# Design review: a nanobody against a phage envelope protein

## The two chains

The target is a phage envelope protein, possibly a single domain of it: MSKAIENLLNAQQFAMSIRSQIGGFPYLAEALRKAGITRNIWNLPSCQSIYLTEYGSVVSQGTPLVNTTVDIPLFDREALIKALRIDQAGQSSFPEFLKASWEAGVVSYIVDFKKRVVIYYGVLGESYSEDYPAVEIG
The binder is a 116-residue nanobody (VHH), and the starting design is: EVQLVESGGGQVETGGSLRLSCQASGSIADIDLIAWFRQRPGKEREFVATISKIRGITTYGSSVKGRFTISRDNAKSTVYLQMNSLKPEDTAVYYCYALEGFRFSWGQGTQVTVSS

Co-folded model of the target and the binder:
């Protein structure tokens, strides 16, 4: 097992242990940042997840949202924001969020752990970004 | 959010065995980590075991290593905790807990009571 993969696993397990009571995205993101993970990149509709780390890069292949040739939906900022608010309210699963993001025209999104921002991209170069707060873990 | 339902709890004598099940509402193949935590009477929830999507790596809390085994069956969307050589201090509510896409989900728990 490579150092990059081992480090990612350890960081996820650590984040899980500190979230045993209550937690949210910023706490997982900070645990990953402290472990040397700089970005997580999701590609849609393939559901390929890429982690960029100080120890190398890791790809994790999820289950694609499509299995045939389809049009890429046009980027719809309002639909994306609605999907984000539904998800932030705890009212969607991660697969439901990925599907809603794809239907809103998102073809990739990046979590930048150093800048504490998530940036969503459409196929024609459209983007929408949201910051998340700094938190302390331990 | 993924829903998790634990089962298989019950009462057992010291030295006995139980197998807990955690059924997920959807596929577990893409879930980054699935864990068991437990809450003993008067205590905070504590880590018991994990199984990862990354190569199926398992990790155990020091108090249960060598006695408990976590495993998964992706076809049944189920994670198991085999508990052997049970002790009274293993008495707790056992919770299934999942990390998927920066989301944490808890099950409702199943009671395990180990009598002397």
């Amino acid at each position: 097992m490579s150092k990059a993969i081992e480090n990612l696993l350890n960081a996820q397990q650590f984040a899980m242990s500190i979230r045993s009571q209550i937690g949210g995205f910023p706490y997982l993101a900070e645990a990953l940042r402290k472990a040397g993970i700089t970005r997580n990149i999701w590609n849609l509709p393939s559901c390929q997840s890429i982690y960029l780390t100080e120890y190398g890069s890791v790809v994790s292949q999820g289950t694609p949202l499509v299995n045939t040739t389809v049009d890429i939906p046009l980027f719809d900022r309002e639909a994306l924001i609605k999907a984000l608010r539904i998800d932030q309210a705890g009212q969607s699963s991660f697969p439901e969020f990925l599907k809603a993001s794809w239907e809103a025209g998102v073809v990739s999104y990046i979590v930048d752990f150093k800048k504490r921002v998530v940036i969503y991209y459409g196929v024609l170069g459209e983007s929408y970004s949201e910051d998340y707060p700094a938190v302390e873990i331990g | 959010e993924v829903q998790l339902v634990e089962s298989g709890g019950g009462q057992v004598e010291t030295g006995g065995s139980l197998r807990l099940s955690c059924q997920a509402s959807g596929s577990i193949a893409d879930i980054d980590l699935i864990a068991w935590f437990r809450q003993r009477p008067g205590k905070e929830r504590e880590f018991v075991a994990t199984i990862s999507k990354i190569r199926g790596i398992t990790t155990y809390g020091s108090s249960v290593k060598g006695r408990f085994t976590i495993s998964r069956d992706n076809a049944k969307s189920t994670v198991y905790l085999q508990m052997n050589s049970l002790k009274p201090e293993d008495t707790a509510v056992y919770y299934c807990y999942a990390l998927e896409g920066f989301r944490f989900s808890w099950g409702q728990g199943t009671q395990v009571t180990v009598s002397s």

Every structure and every binding effect described here is inferred by computation; none has been observed at the bench. Whether any of these designs really binds is unknown. The parent is the best design so far, and a mutant replaces it only if it is predicted to bind better.

## The site

The modelled site is mostly helical and greasy. In the starting design, binder CDR2 residues Ile54 and Ile57 lie on target Leu8 and Leu9, while CDR1 Leu33 and several CDR3 side chains cover target Met16. Further along, binder Phe102 sits among target Phe25, Leu28, Leu32 and Asn40.

Polar contacts ring this surface. Binder Asp30 hydrogen-bonds to target Thr63, Lys53 to Ser60 and Thr59 to Gln13, while Arg103 forms a salt bridge with Asp87.

## CDR3 and CDR2 along Met16, Gln13 and Asp87

With p.Tyr97Ile and p.Gly101Leu in place, predicted binding falls sharply, and the parent stands. In the parent, Tyr97 rests on target Met16 and Ser20, while Gly101 only grazes Phe94. The mutant has no dependable modelled interface to compare. Losing the aromatic ring at 97 may weaken the cover over Met16, but the two substitutions are not separated.

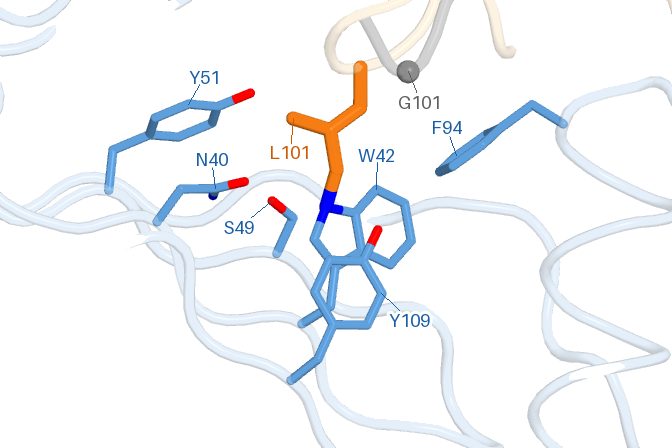
Close-up of p.Gly101Leu near target Trp42, Phe94 and Tyr109, with the old side chain gray, the new one orange and target residues blue. Here and below, any dashes link polar atoms that lie close in one sampled model; the text goes by what most predictions agree on, which may be fewer bonds.

The p.Thr59Val and p.Leu99Phe variant is likely to bind the target far less avidly than the parent, which is kept. Thr59 hydrogen-bonds to target Gln13, and Leu99 covers Gln12 and Met16. Neither replacement can be placed with confidence. Phe is bulkier than Leu and may fit poorly at 99, though Val59 could equally contribute.

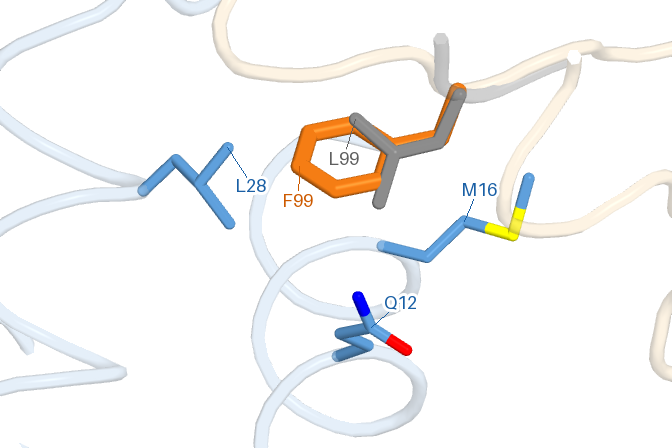
Close-up of p.Leu99Phe laid onto the parent's pose, with target Gln12, Met16 and Leu28.

The next mutant carries p.Ser52Arg and p.Arg103Tyr, and is expected to underperform the parent by a wide margin; neither substitution is carried forward. Ser52 has only a slight contact with target Leu9, whereas Arg103 pairs with Asp87 and lies on Phe94. Tyr has no positive charge, so loss of the salt bridge is a likely part of the damage, although the model gives no reliable new contacts.

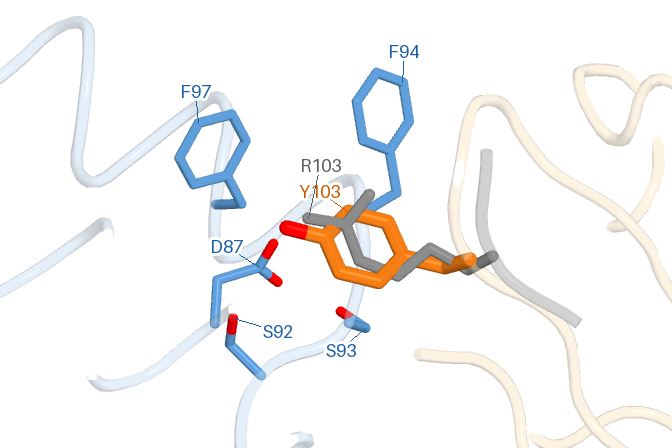
Close-up of p.Arg103Tyr laid onto the parent's pose, with target Asp87, Phe94 and Phe97.

## CDR1 at the Thr63 loop, and the CDR3 tip

With p.Asp30Arg and p.Ala35Met in place, predicted binding drops steeply, so the parent is unchanged. Asp30 touches target Gly62 and hydrogen-bonds to both the side chain and backbone of Thr63; Ala35 sits against Met16. The mutant's binding pose is unresolved. Reversing the charge at 30 probably disrupts the Thr63 contacts, but the larger Met35 may also matter.

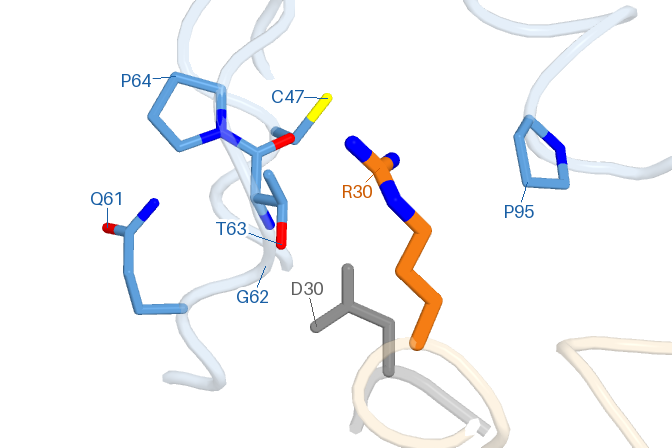
Close-up of p.Asp30Arg laid onto the parent's pose, with target Gln61, Gly62 and Thr63.

The p.Tyr97Leu and p.Glu100Ser variant is likely to bind the target much less avidly than the parent, which remains in place. Tyr97 covers target Met16 and Ser20, while Glu100 lies along Phe94 and Pro95. No trustworthy interface emerges for the pair. Leu97, like Ile97 earlier, lacks an aromatic ring, which may be costly here; Ser100 is also shorter than Glu.

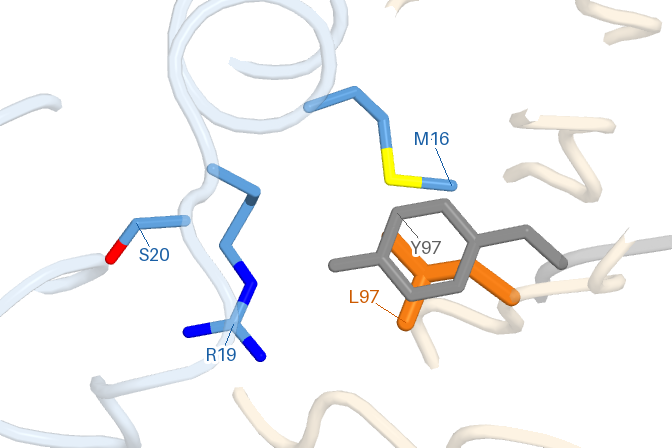
Close-up of p.Tyr97Leu, with target Met16, Arg19 and Ser20.

Another mutant combines p.Ser52Asn and p.Arg103Ile, and is predicted to fall far short of the parent, so both positions keep their residues. Asn52 replaces a side chain that only brushes target Leu9. Ile103 replaces the partner of Asp87 and, like Tyr103, cannot carry the positive charge. That offers a plausible reason for the loss, although the modelled complex is too uncertain to confirm it.

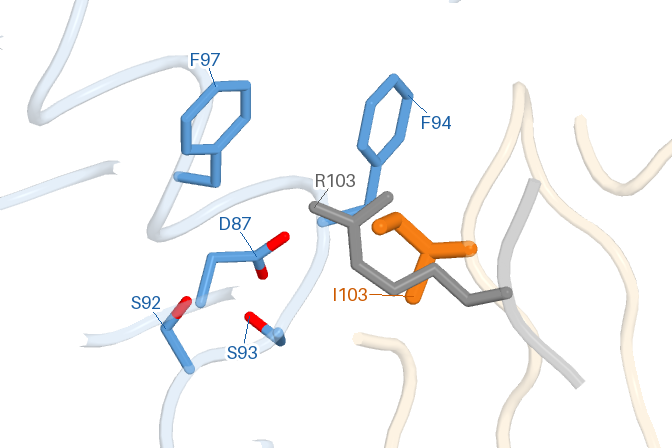
Close-up of p.Arg103Ile, with target Asp87, Ser92 and Phe94.

## The Phe25–Leu32 surface and the Ser60 edge

With p.Leu33Tyr and p.Phe102Leu in place, predicted binding falls by a large margin, leaving the parent as it was. Leu33 contacts target Gln12, Gln13 and Met16; Phe102 fills the space among Phe25, Leu28, Leu32 and Asn40. The mutant gives no clear docking position. Leu102 lacks the aromatic surface of Phe, a likely handicap, while the effect of Tyr33 cannot be isolated.

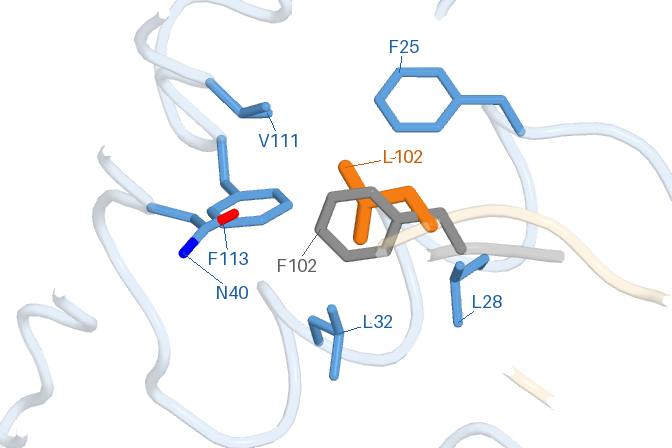
Close-up of p.Phe102Leu, with target Phe25, Leu28, Leu32 and Asn40.

The p.Ala35Ile and p.Phe102Ala variant is likely to bind the target far more weakly than the parent, which is retained. Ala35 touches target Met16, and Phe102 covers the Phe25–Leu32 surface. The modelled pose cannot be trusted. Ala102 is much too small to replace the ring's nonpolar cover, which probably hurts, while Ile35 adds bulk of uncertain effect.

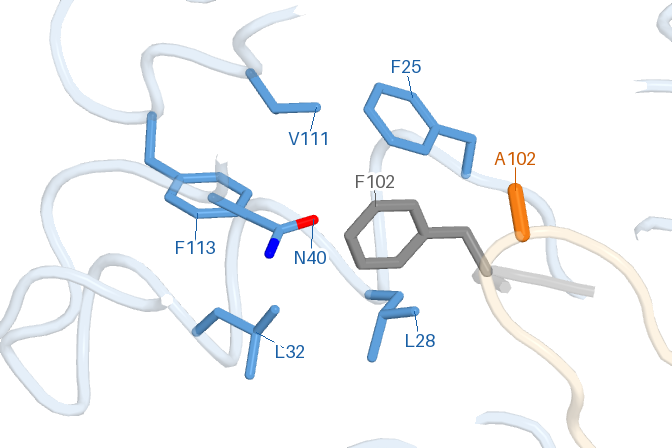
Close-up of p.Phe102Ala laid onto the parent's pose, with target Phe25, Leu28 and Leu32.

In the following mutant, CDR2 carries p.Lys53Leu and p.Ile54Tyr, and it is expected to do far worse than the parent; CDR2 therefore stays unchanged. Lys53 hydrogen-bonds to target Ser60, and Ile54 lies on Leu8 and Leu9. Leu53 cannot make that hydrogen bond, a probable loss, but Tyr54 changes the neighbouring contact too, and the model does not settle how either residue sits.

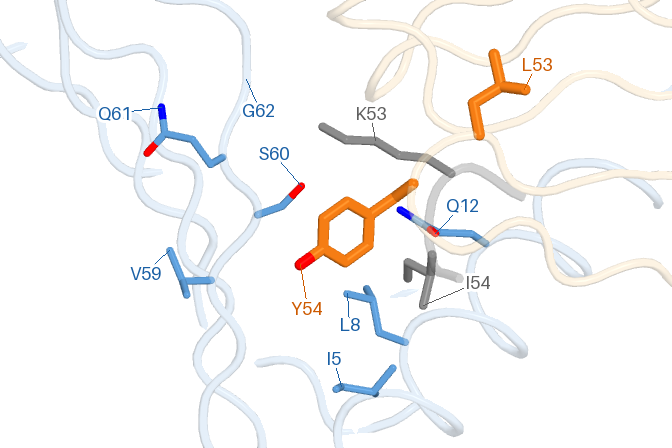
Close-up of p.Ile54Tyr and p.Lys53Leu laid onto the parent's pose, with target Leu8, Ser60 and Gln61.

## Phe94, Leu9 and the surface under residue 102

With p.Glu100Asp and p.Phe102Ile in place, predicted binding declines severely, and the parent holds. Glu100 runs along target Phe94 and Pro95; Phe102 covers Phe25, Leu28, Leu32 and Asn40. Asp100 keeps the charge but is shorter, while Ile102 loses the ring. The latter may matter, as it may for Leu102, but no firm pose is available to test the idea.

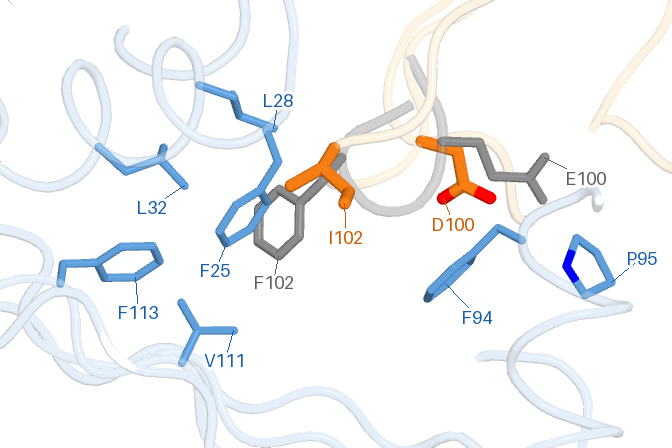
Close-up of p.Phe102Ile and p.Glu100Asp laid onto the parent's pose, with target Phe25, Leu28, Phe94 and Pro95.

The p.Ile57Ser and p.Ala98Ser variant is likely to bind the target much less avidly than the parent, so neither substitution is kept. Ile57 sits on target Leu9, while Ala98 makes only marginal contact with Met16. Ser57 is smaller and polar, a poor match for Leu9, but so large a drop is not explained by these modest contacts alone.

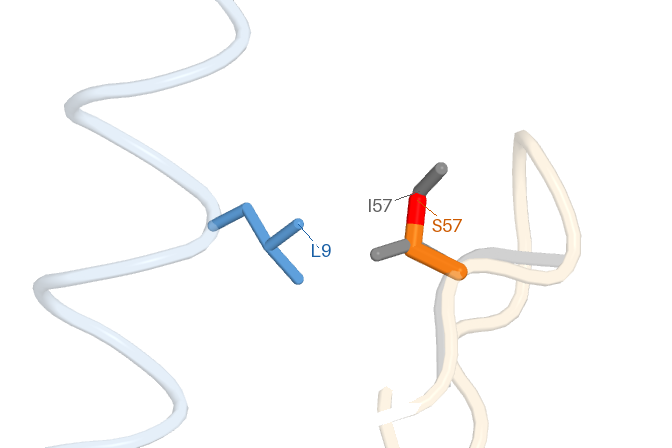
Close-up of p.Ile57Ser laid onto the parent's pose, with target Leu9.

Next comes the binder with p.Ser52Gly and p.Phe102Tyr, which is predicted to trail the parent by a wide margin; the parent is kept. Gly52 removes a side chain that scarcely meets target Leu9. Tyr102 retains a ring but adds a hydroxyl, perhaps unwelcome on the nonpolar surface of Phe25, Leu28 and Leu32. The interface cannot be read reliably, and the pair leaves the cause open.

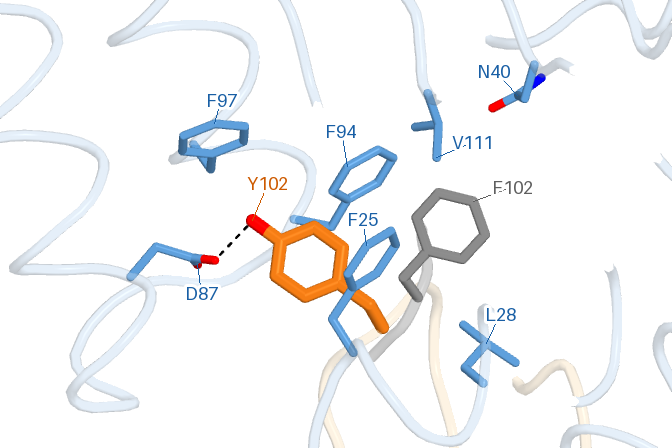
Close-up of p.Phe102Tyr, with target Phe25, Leu28, Asn40 and Phe94.

## Residue 102 with CDR1 and CDR2

With p.Thr59Ser and p.Phe102Trp in place, predicted binding rises, and this mutant becomes the parent. Trp102 keeps the contacts with target Phe25, Leu28, Leu32 and Asn40 and adds Phe94, Val111 and Phe113. Arg103 gains a hydrogen bond to the backbone of Asp87 but leaves Phe94, while Tyr97 leaves Ser20. Ser59 merely grazes Gln13, without Thr59's hydrogen bond. The larger aromatic surface of Trp probably helps, though Ser59's share is unknown.

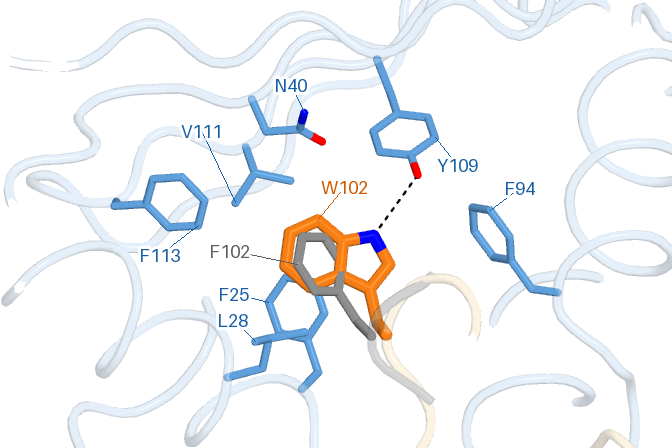
Close-up of p.Phe102Trp, with target Phe25, Phe94, Val111 and Phe113.

The p.Leu33Met and p.Ser52Ala variant is likely to bind the target more avidly than the parent, and takes its place. Met33 retains target Gln12, Gln13 and Met16 and adds Leu9. Ala52 touches Leu9 less than Ser52 does, Ala35 loses Met16, and Lys53 gains a hydrogen bond to the backbone of Gln61. Met's long nonpolar side chain suits the added Leu9 contact, but credit cannot be divided between the two substitutions.

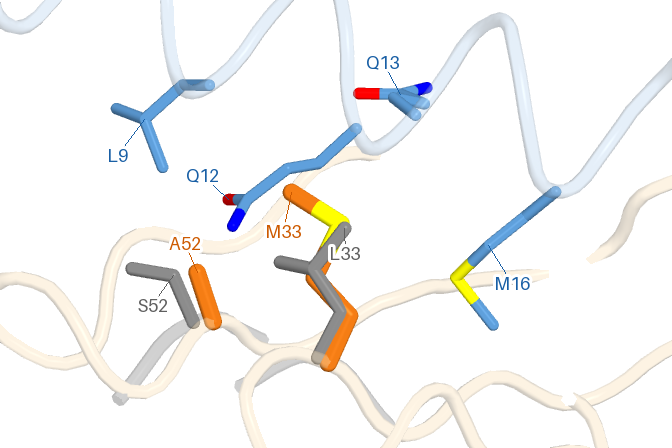
Close-up of p.Leu33Met and p.Ser52Ala, with target Leu9, Gln12, Gln13 and Met16.

The mutant with p.Ile54Leu and p.Trp102Phe is expected to perform far worse than the parent, so Ile54 and Trp102 stay. Ile54 covers target Leu8 and Leu9; Trp102 reaches from Phe25 to Phe113. Phe102 has less aromatic surface, a likely cost. Yet the starting design also has Phe102 and a confident modelled interface, so that change alone does not readily explain the collapse. The part played by Leu54 is unresolved.

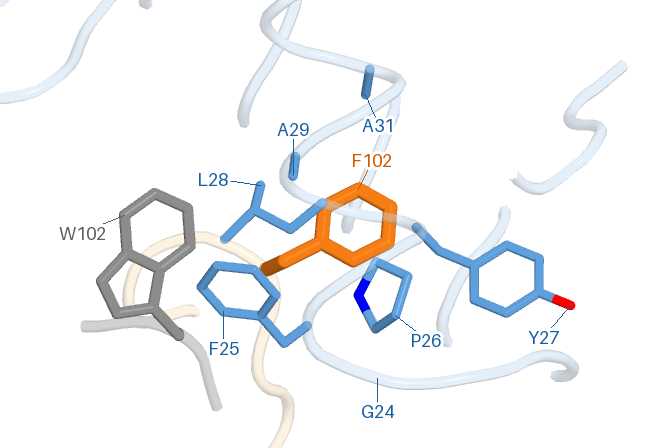
Close-up of p.Trp102Phe laid onto the parent's pose, with target Phe25, Tyr27 and Leu28.

## What this target wants from a binder

The best predicted design combines p.Leu33Met, p.Ser52Ala, p.Thr59Ser and p.Phe102Trp, and is expected to bind far better than the start: EVQLVESGGGQVETGGSLRLSCQASGSIADIDMIAWFRQRPGKEREFVATIAKIRGITSYGSSVKGRFTISRDNAKSTVYLQMNSLKPEDTAVYYCYALEGWRFSWGQGTQVTVSS

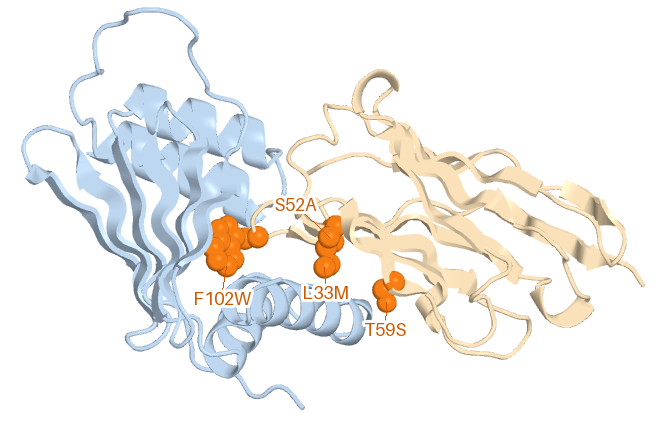
The whole final complex, with the target pale blue, the binder pale orange and the side chains that differ from the start as orange spheres.

The predictions favor a large, nonpolar aromatic side chain at binder position 102, over target Phe25, Leu28, Leu32, Phe94, Val111 and Phe113. Trp is the best supported choice; Ala, Leu, Ile and Tyr all appear in failed pairs. At 33, a flexible nonpolar residue such as Met suits Leu9 and Met16, whereas Tyr appears in a poor combination.

Around that core, the safest course is to keep Arg103 for Asp87, Asp30 for Thr63 and Lys53 for Ser60 and Gln61. Tyr97 over Met16, Glu100 beside Phe94 and Pro95, and Ile54 on Leu8 and Leu9 also merit keeping, although their replacements were never modelled alone. Small residues are tolerated at 52 and 59: Ala52 and Ser59 both occur in the best design, and the Thr59 hydrogen bond to Gln13 appears dispensable in that setting.

The changes to avoid are loss of charge at 103, charge reversal at 30 and loss of aromatic bulk at 102. Because every mutant changes two residues, these remain working preferences; single substitutions would show which positions truly matter.